# Changing a nanobody against a PqqD family protein

The target is a PqqD family protein from Dyadobacter sediminis, possibly a single domain of it.

Target sequence: MTTYSLKKQDLVHSTFGETSLWMIKENGHIVELNESAQFIIDLLSQQNQTADSILAAVCAEYDVAASECQSDVTQTIDDLVMAGLLDVC

Starting nanobody, numbered sequentially along the chain: QVQLQESGGGLVQAGGSLRLSCAASGNIRNIGEMGWYRQAPGKEREFVAGIEDGITDYADSVKGRFTISRDNAKNTVYLQMNSLKPEDTAVYYCAAYFRSRNISYWGQGTQVTVSS

Structure prediction before any mutation:
């Protein structure tokens, strides 16, 4: 079962209004997240998550069926891993 | 993670030209659009130019003066800036949007200063 964790030790976080800015410590680059990506990061700030638990939370928050958002959620998780915000366990 | 290396900024007289470069490396498979934004002191960051799959877009204030291009073999985008004006003075940021558009990745910026 794949779990994801937020790479807190590699990041500097700042909240600016409703938008979170994440700086990668290694290179100083900024990652900006839209609302739904930030929601996923907020879940992971609380505890590690599986893809299924992230999907369930997103569907509940935005009141959509899993079949309608699964592809987008999966892609967003992959993007967050590629951007260096998440580890895969 | 993604690395964005900006270069080509500097000081130039009005009417002059500069060419900015942004080389992307690392985990770049998920990147779709790349482009340039700029921010002058005390102002909000504004879109300058973007390119995705050969399709370009420009802010009205730079159309006809700036040209964006991409070298896919080098994963590098360029901004050719001609007929520069003092109001073009800003920090120019390379931006990379992931295909989902939920996430954007931003370089540290390069200063462009256009003197009268």
């Amino acid at each position: 079962m794949t779990t994801y964790s937020l790479k807190k030790q590699d990041l500097v976080h700042s909240t600016f209004g409703e938008t979170s800015l994440w700086m990668i410590k290694e290179n100083g680059h900024i990652v900006e997240l839209n609302e739904s990506a930030q929601f996923i990061i907020d879940l992971l700030s609380q505890q590690n998550q599986t893809a299924d638990s992230i999907l369930a939370a997103v569907c509940a928050e935005y009141d959509v069926a899993a079949s309608e958002c699964q592809s987008d959620v999966t892609q967003t998780i992959d993007d967050l891993v590629m951007a260096g915000l998440l580890d895969v366990c | 993670q993604v690395q964005l290396q900006e270069s080509g900024g500097g000081l130039v007289q009005a009417g002059g030209s500069l060419r900015l470069s942004c080389a992307a490396s690392g985990n770049i498979r998920n990147i779709g659009e790349m482009g340039w934004y700029r921010q002058a002191p005390g102002k909000e960051r504004e879109f300058v130019a973007g390119i995705e799959d050969g399709i370009t877009d420009y802010a009205d204030s730079v159309k006809g003066r700036f040209t964006i291009s991409r070298d896919n073999a080098k994963n590098t985008v360029y901004l050719q800036m001609n007929s520069l004006k003092p109001e073009d003075t800003a920090v120019y940021y390379c931006a990379a949007y992931f295909r989902s558009r939920n996430i954007s990745y931003w370089g540290q910026g390069t200063q462009v200063t256009v003197s009268s």

All structures and binding effects here are computed predictions, not experimental findings.

## N102G

The binder's N102, in CDR3, hydrogen-bonds to and packs against target N34 and T76, and also pairs backbone to backbone with N34. What's the likely effect of N102G?

Prediction: Likely a large loss in binding. Only the backbone bond survives, so the side chain's grip probably matters, and glycine may also loosen the loop. The starting design remains the running best, which gives way only to an improvement.

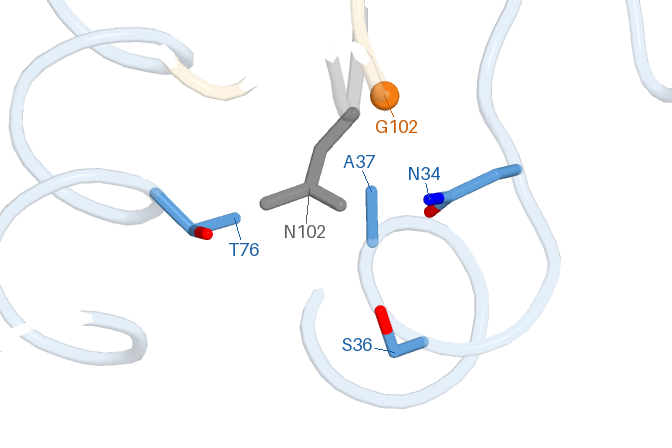
N102G near target N34 and T76, with the old side chain gray, the new one orange and the target's residues blue. The close-ups each come from a single predicted structure, whose polar contacts are dashed; some don't hold up in repeat predictions, and the text doesn't count them.

## F98N

Also in CDR3, F98 lies against D79, M82 and A83 on a target helix. Is F98N an upgrade?

Prediction: No, a downgrade. Asparagine hydrogen-bonds to target D79 but gives up the ring's packing, and several bonds shift elsewhere. A polar contact seems a poor substitute for covering this largely nonpolar patch.

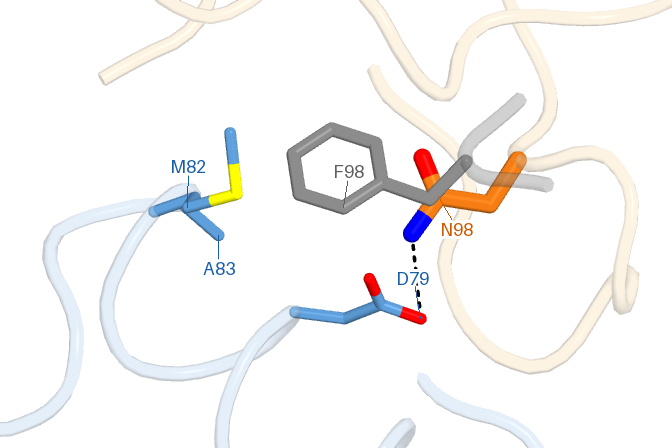
F98N beside target D79, M82 and A83.

## N102Q

Glutamine keeps the amide that N102 offers target N34 and T76, but sets it one carbon farther out. Relative to the running best, does N102Q bind more tightly or more loosely?

Prediction: More loosely. Q102 keeps the packing and the backbone bond, but its side chain bonds to target S36 instead of N34 and T76. The amide probably overshoots its original partners.

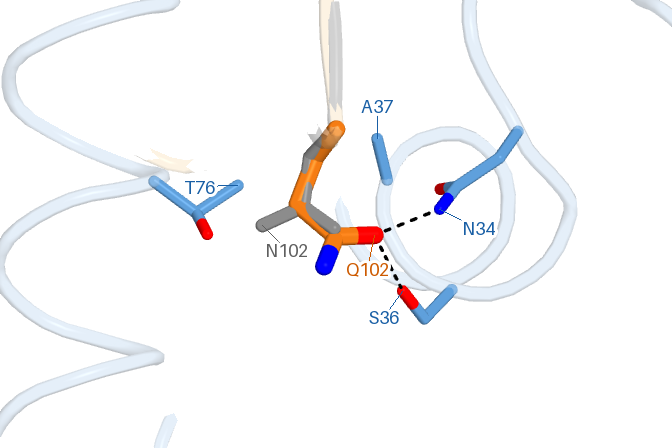
N102Q among target N34, S36 and T76.

## F98R/S104H

F98 covers target D79, M82 and A83, while S104, farther along CDR3, pairs its backbone with E32 on a target strand. Is the F98R/S104H version a better binder than the running best?

Prediction: No, a far poorer one. The model cannot place it reliably on the target. Losing the phenyl ring is a plausible cause, but its effect cannot be separated from that of histidine.

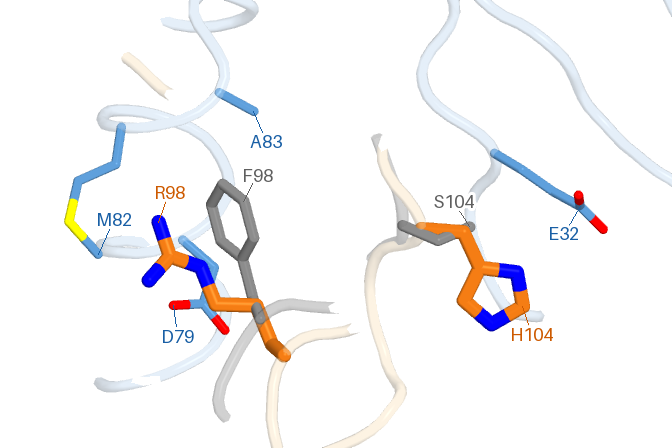
F98R/S104H with target E32, D79, M82 and A83.

## Y105W

The CDR3 residue Y105 rests against target I24, H29, V31 and A83. How would you rate Y105W: helps, hurts, or neutral?

Prediction: It hurts. Tryptophan retains I24, V31 and A83 but loses H29, and the binder's F98 slips off target A83. The larger ring may be nudging its neighbors out of place.

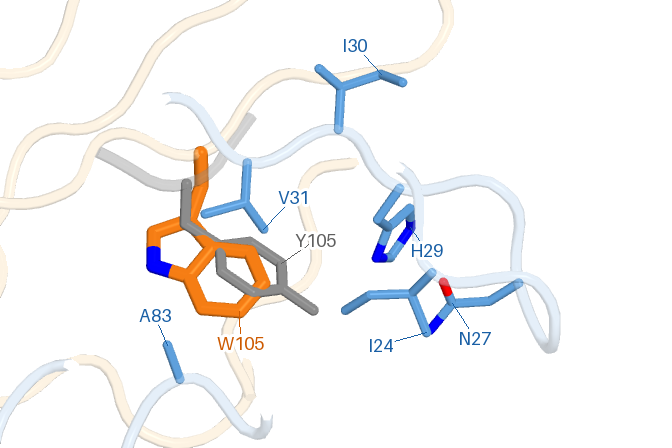
Y105W near target I24, H29, V31 and A83.

## I103E/Y105I

In CDR3, I103 sits against target L33, D79 and L80, between strand and helix, and Y105 touches target I24, H29, V31 and A83. Briefly, what does I103E/Y105I do to binding?

Prediction: It impairs it severely, leaving no dependable model of the complex. A carboxylate among leucines and beside an aspartate could be costly, though either change may be responsible.

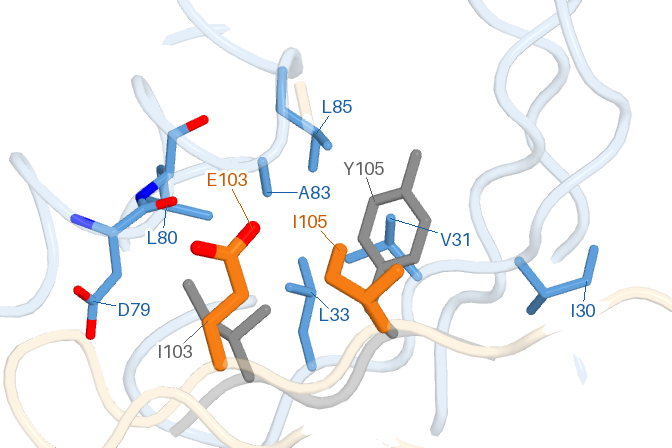
I103E/Y105I overlaid on the earlier design's pose, with target V31, L33, D79 and L80.

## N102V

Valine is close to asparagine in size, but cannot make the side-chain hydrogen bonds that N102 forms with target N34 and T76. What's the likely effect of N102V?

Prediction: Likely a loss in binding. V102 keeps its backbone bond and packing with N34 but lets go of T76. Together with glycine and glutamine, this suggests that the site needs a polar group at a particular reach.

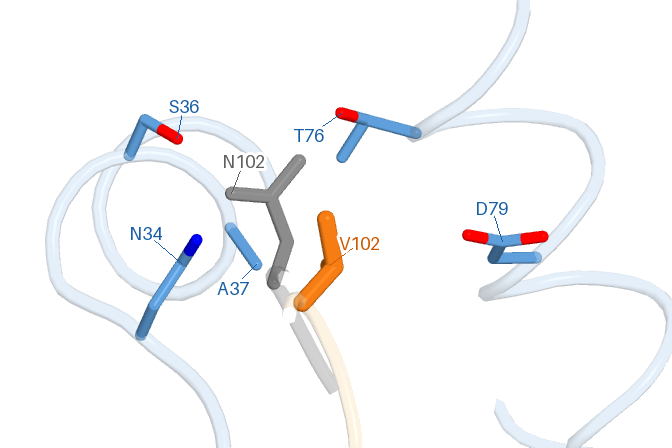
N102V beside target N34 and T76.

## F98I/N102M

F98 packs against target D79, M82 and A83, and N102 bonds to target N34 and T76. Is F98I/N102M, with an aliphatic side chain at each, an upgrade?

Prediction: No, a steep downgrade, with no trustworthy bound arrangement. The ring and the amide disappear together, so this design cannot tell us which loss matters more.

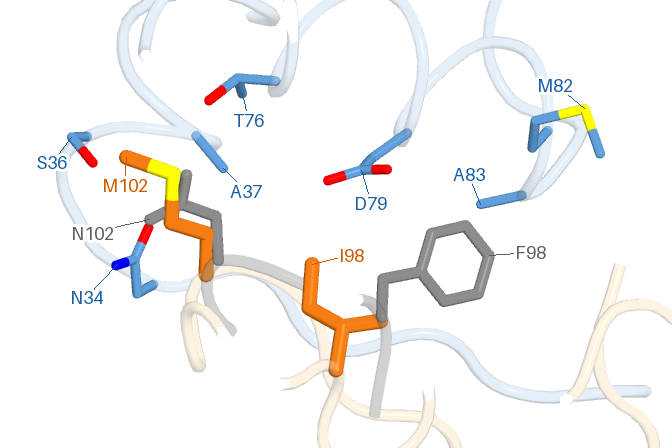
F98I/N102M with target N34, T76, D79, M82 and A83.

## I103A

Alanine trims I103, which contacts target L33, D79 and L80, down to a methyl group. Is the I103A variant a tighter or a looser binder than the running best?

Prediction: Far looser. The model no longer settles on a way to dock it. A methyl group probably leaves too much empty space between the target's leucines.

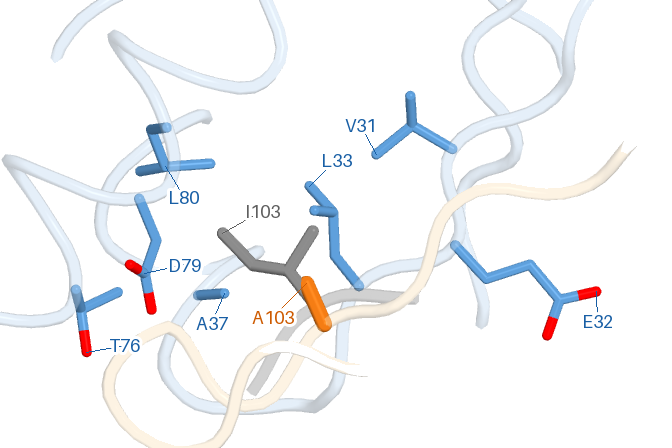
I103A overlaid on the earlier design's pose, near target L33, D79 and L80.

## I103V

Valine keeps the branching of I103 and brings one carbon fewer to target L33, D79 and L80. Is the I103V version a better binder than the running best?

Prediction: Yes, it's the better binder. V103 touches the same residues. Elsewhere, the binder's Q1 meets target G84, S100 meets target Q75, and Y105 gains a hydrogen bond to target H29, although the binder's L4 loses its backbone bond to H29. Valine may fill the space while letting its neighbors settle more comfortably. I103V is carried forward as the running best.

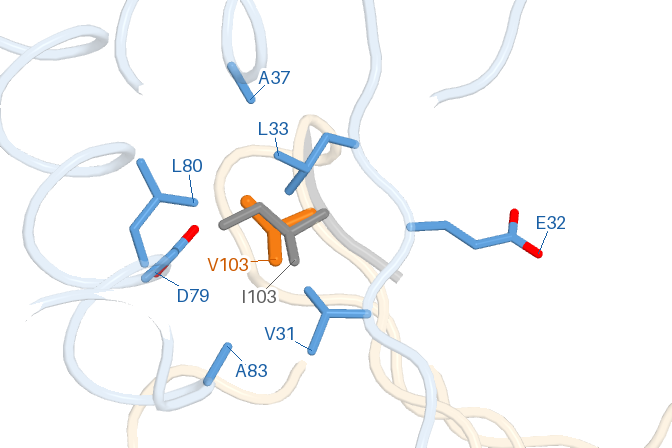
I103V among target L33, D79 and L80.

## N30R/Y105Q

In CDR1, N30 hydrogen-bonds to target D78 and D79. Y105 now bonds to target N27 and H29 as well as packing against I24, H29, V31 and A83. Does N30R/Y105Q help, hurt, or make no difference?

Prediction: It hurts. R30 forms a salt bridge with target D79, bonds to Q75 and packs along the helix, whereas Q105 only grazes the target. Lost packing at 105 may outweigh the new bridge, but neither change is tested alone.

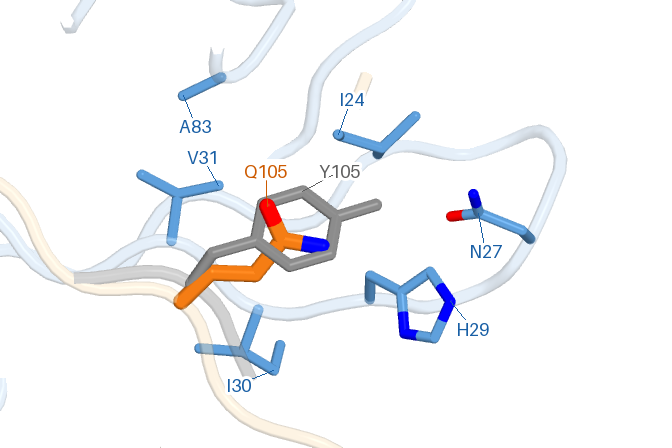
Y105Q near target I24, N27, H29, V31 and A83.

## F98I

Isoleucine offers a branched nonpolar surface where F98 lays a flat ring against target D79, M82 and A83. In brief, how does F98I alone affect binding?

Prediction: It impairs it greatly, and no convincing complex emerges. Since asparagine also falls short, the patch seems to need the ring's shape and reach, beyond simple hydrophobicity. This change could have been enough to sink F98I/N102M.

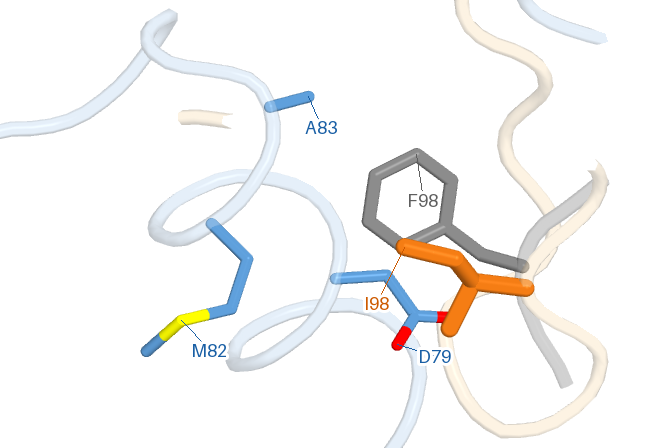
F98I overlaid on the earlier design's pose, beside target D79, M82 and A83.

## Y105F

Phenylalanine removes only the hydroxyl from Y105, a residue that bonds to target N27 and H29 and packs against I24, H29, V31 and A83. What's the likely effect of Y105F?

Prediction: Likely a loss in binding. F105 touches only V31 and A83, and the binder's S100 loses part of its hold on the helix, though L4 regains its bond to target H29. The hydroxyl may help to position an aromatic ring here.

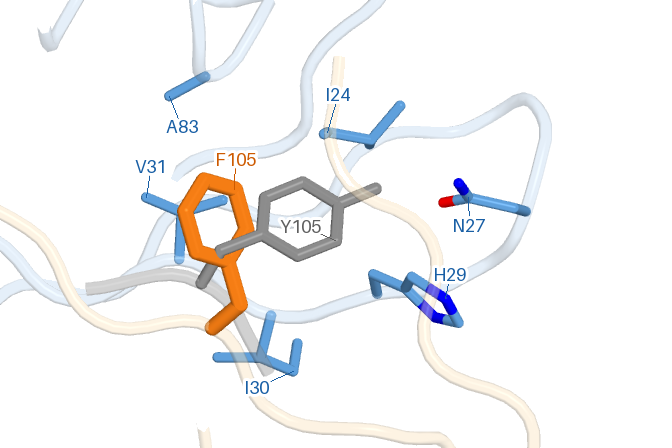
Y105F near target N27, H29, V31 and A83.

## S100K

S100, in CDR3, packs against target Q75 and hydrogen-bonds to D79 through both side chain and backbone. Is S100K an upgrade?

Prediction: No, a downgrade. Lysine keeps Q75 and reaches target D72 for a salt bridge, but the bonds to D79 vanish, as does a bond from the binder's N102 to target N34. A flexible salt bridge probably cannot repay the loss of serine's close fit.

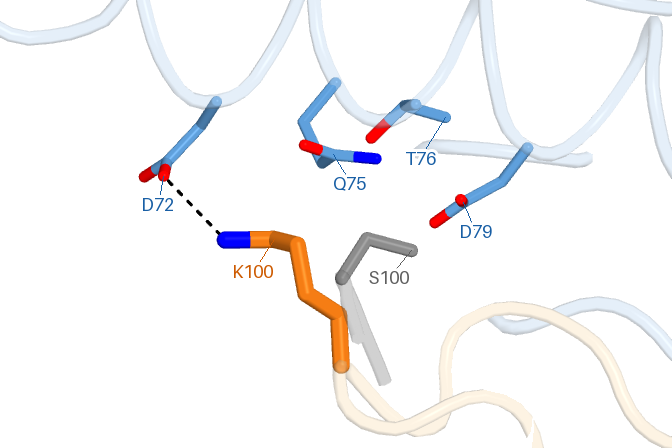
S100K with target D72, Q75 and D79.

## N102D/S104T

N102 bonds to target N34 and T76, and S104 pairs its backbone with target E32. Against the running best, does N102D/S104T bind more tightly or more loosely?

Prediction: More tightly. D102 preserves the hydrogen bonds and packs against T76 as well as N34, T104 keeps the backbone pairing, and the binder's N30 gains contact with target M82. Aspartate has asparagine's reach, and threonine favors an extended backbone, but this design cannot divide the credit. Both changes join I103V in the running best.

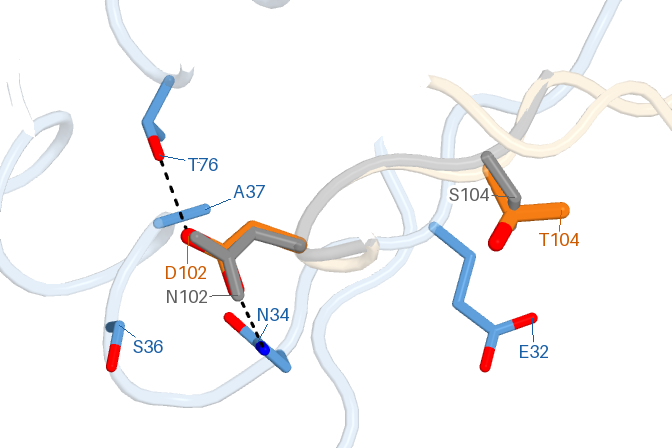
N102D/S104T beside target E32, N34 and T76.

## S100D

S100 now packs against target Q75 and T76 and still bonds to D79. Is the S100D version a better binder than the running best?

Prediction: No, a much poorer one, whose position on the target is left uncertain. Aspartate replaces a hydrogen-bond donor with a negative charge near target D78 and D79, so repulsion is a likely cause.

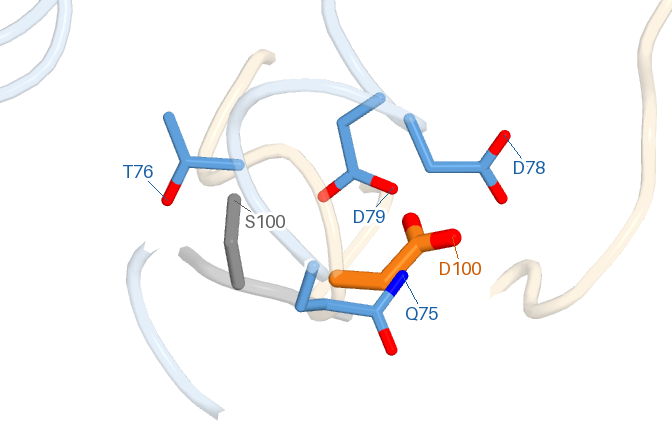
S100D overlaid on the earlier design's pose, near target Q75, D78 and D79.

## Y105L

Leucine lacks both the ring and the hydroxyl of Y105, which packs against target I24, H29, V31 and A83 and bonds to N27 and H29. Would you rate Y105L as helpful, harmful, or neutral?

Prediction: Helpful. L105 packs against H29 alone, and the binder's L4 recovers its backbone bond to that residue. The contacts do not explain the gain, since L4 recovers the same bond with Y105F. Y105L is carried into the running best.

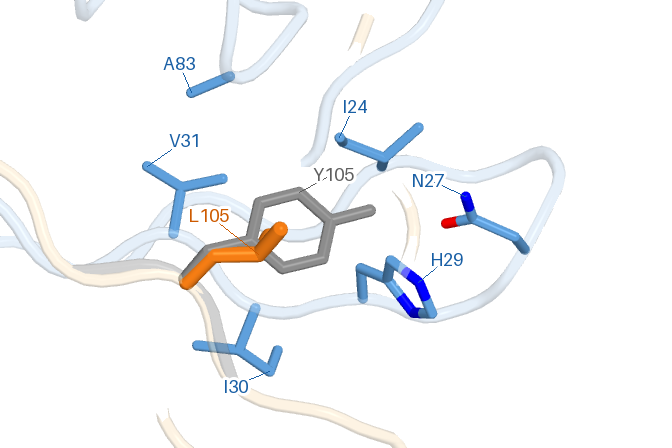
Y105L near target I24, H29, V31 and A83.

## I55D/D102N

I55, in CDR2, has no lasting contact with the target, while D102 bonds to and packs against target N34 and T76. In short, what does I55D/D102N do to binding?

Prediction: No real effect. D55 also makes no persistent contact, and N102 keeps the hydrogen bonds while losing the packing on T76. Both changes seem tolerated, unless their effects cancel, and neither is kept.

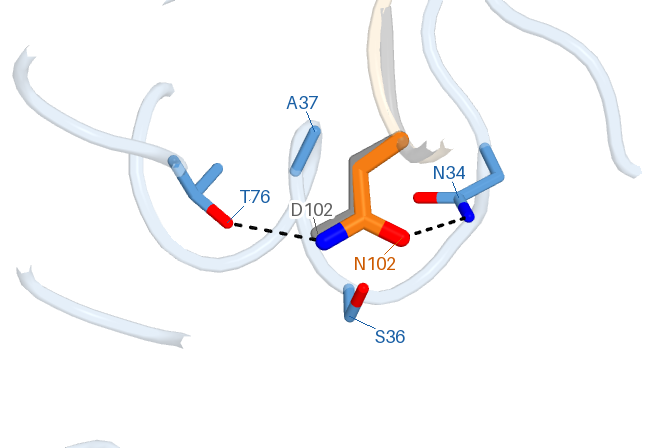
D102N beside target N34 and T76.

## D102N

Taken alone, D102N removes the charge from the side chain that bonds to target N34 and T76, while preserving its shape. What's the likely effect?

Prediction: Likely no real change, so D102 stays. The hydrogen bonds again persist without the packing on T76. Reach appears to matter more than charge here, and I55D appears neutral. This also points to S104T as the source of the earlier paired gain, though that comparison came before Y105L.

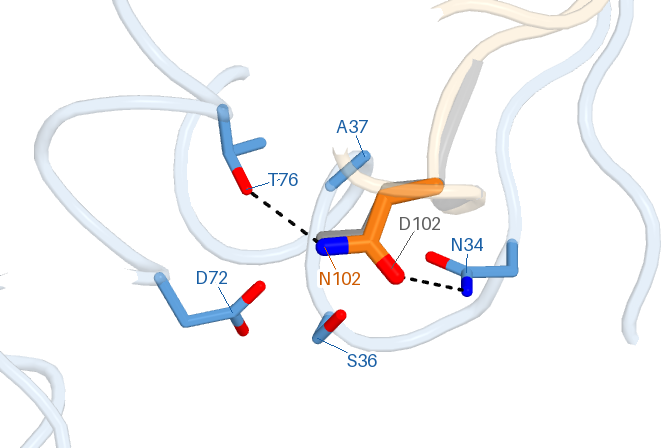
D102N among target N34, S36 and T76.

## What this target wants

The best design overall is N102D/I103V/S104T/Y105L. It is predicted to bind far better than the starting nanobody, with a confidently modelled interface.

Final sequence: QVQLQESGGGLVQAGGSLRLSCAASGNIRNIGEMGWYRQAPGKEREFVAGIEDGITDYADSVKGRFTISRDNAKNTVYLQMNSLKPEDTAVYYCAAYFRSRDVTLWGQGTQVTVSS

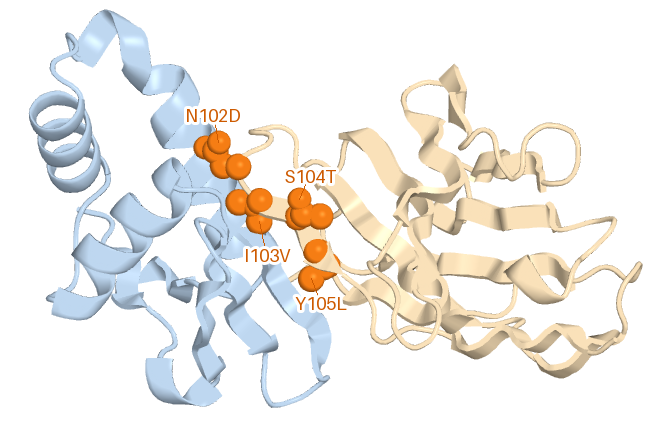
The whole final complex, with the target pale blue, the binder pale orange and the side chains that differ from the start as orange spheres.

The predictions favor a CDR3 that grips the target's Q75–A83 helical stretch while following the strand around E32. On the helix, they favor phenylalanine at binder position 98 over target M82 and A83, and serine at 100 to bond with target D79. Binder position 102 does best with a short polar side chain, aspartate or asparagine, reaching target N34 and T76. Position 103 needs a branched nonpolar group against target L33 and L80, with valine ahead of isoleucine.

Along the strand, binder residues 104 and W106 pair their backbones with target E32 and I30, and threonine is probably preferable at 104. Leucine does best at 105, for reasons the contacts leave open. The binder's N27 and N30 in CDR1 add support on the helix, though neither is tested alone.

The predictions discourage asparagine or isoleucine at 98, lysine or aspartate at 100, glycine, valine or glutamine at 102, alanine at 103, and tryptophan or phenylalanine at 105. Neither design that adds a salt bridge comes out ahead, and the modelled gains come from modest changes that preserve the backbone pairing and the grip on the helix.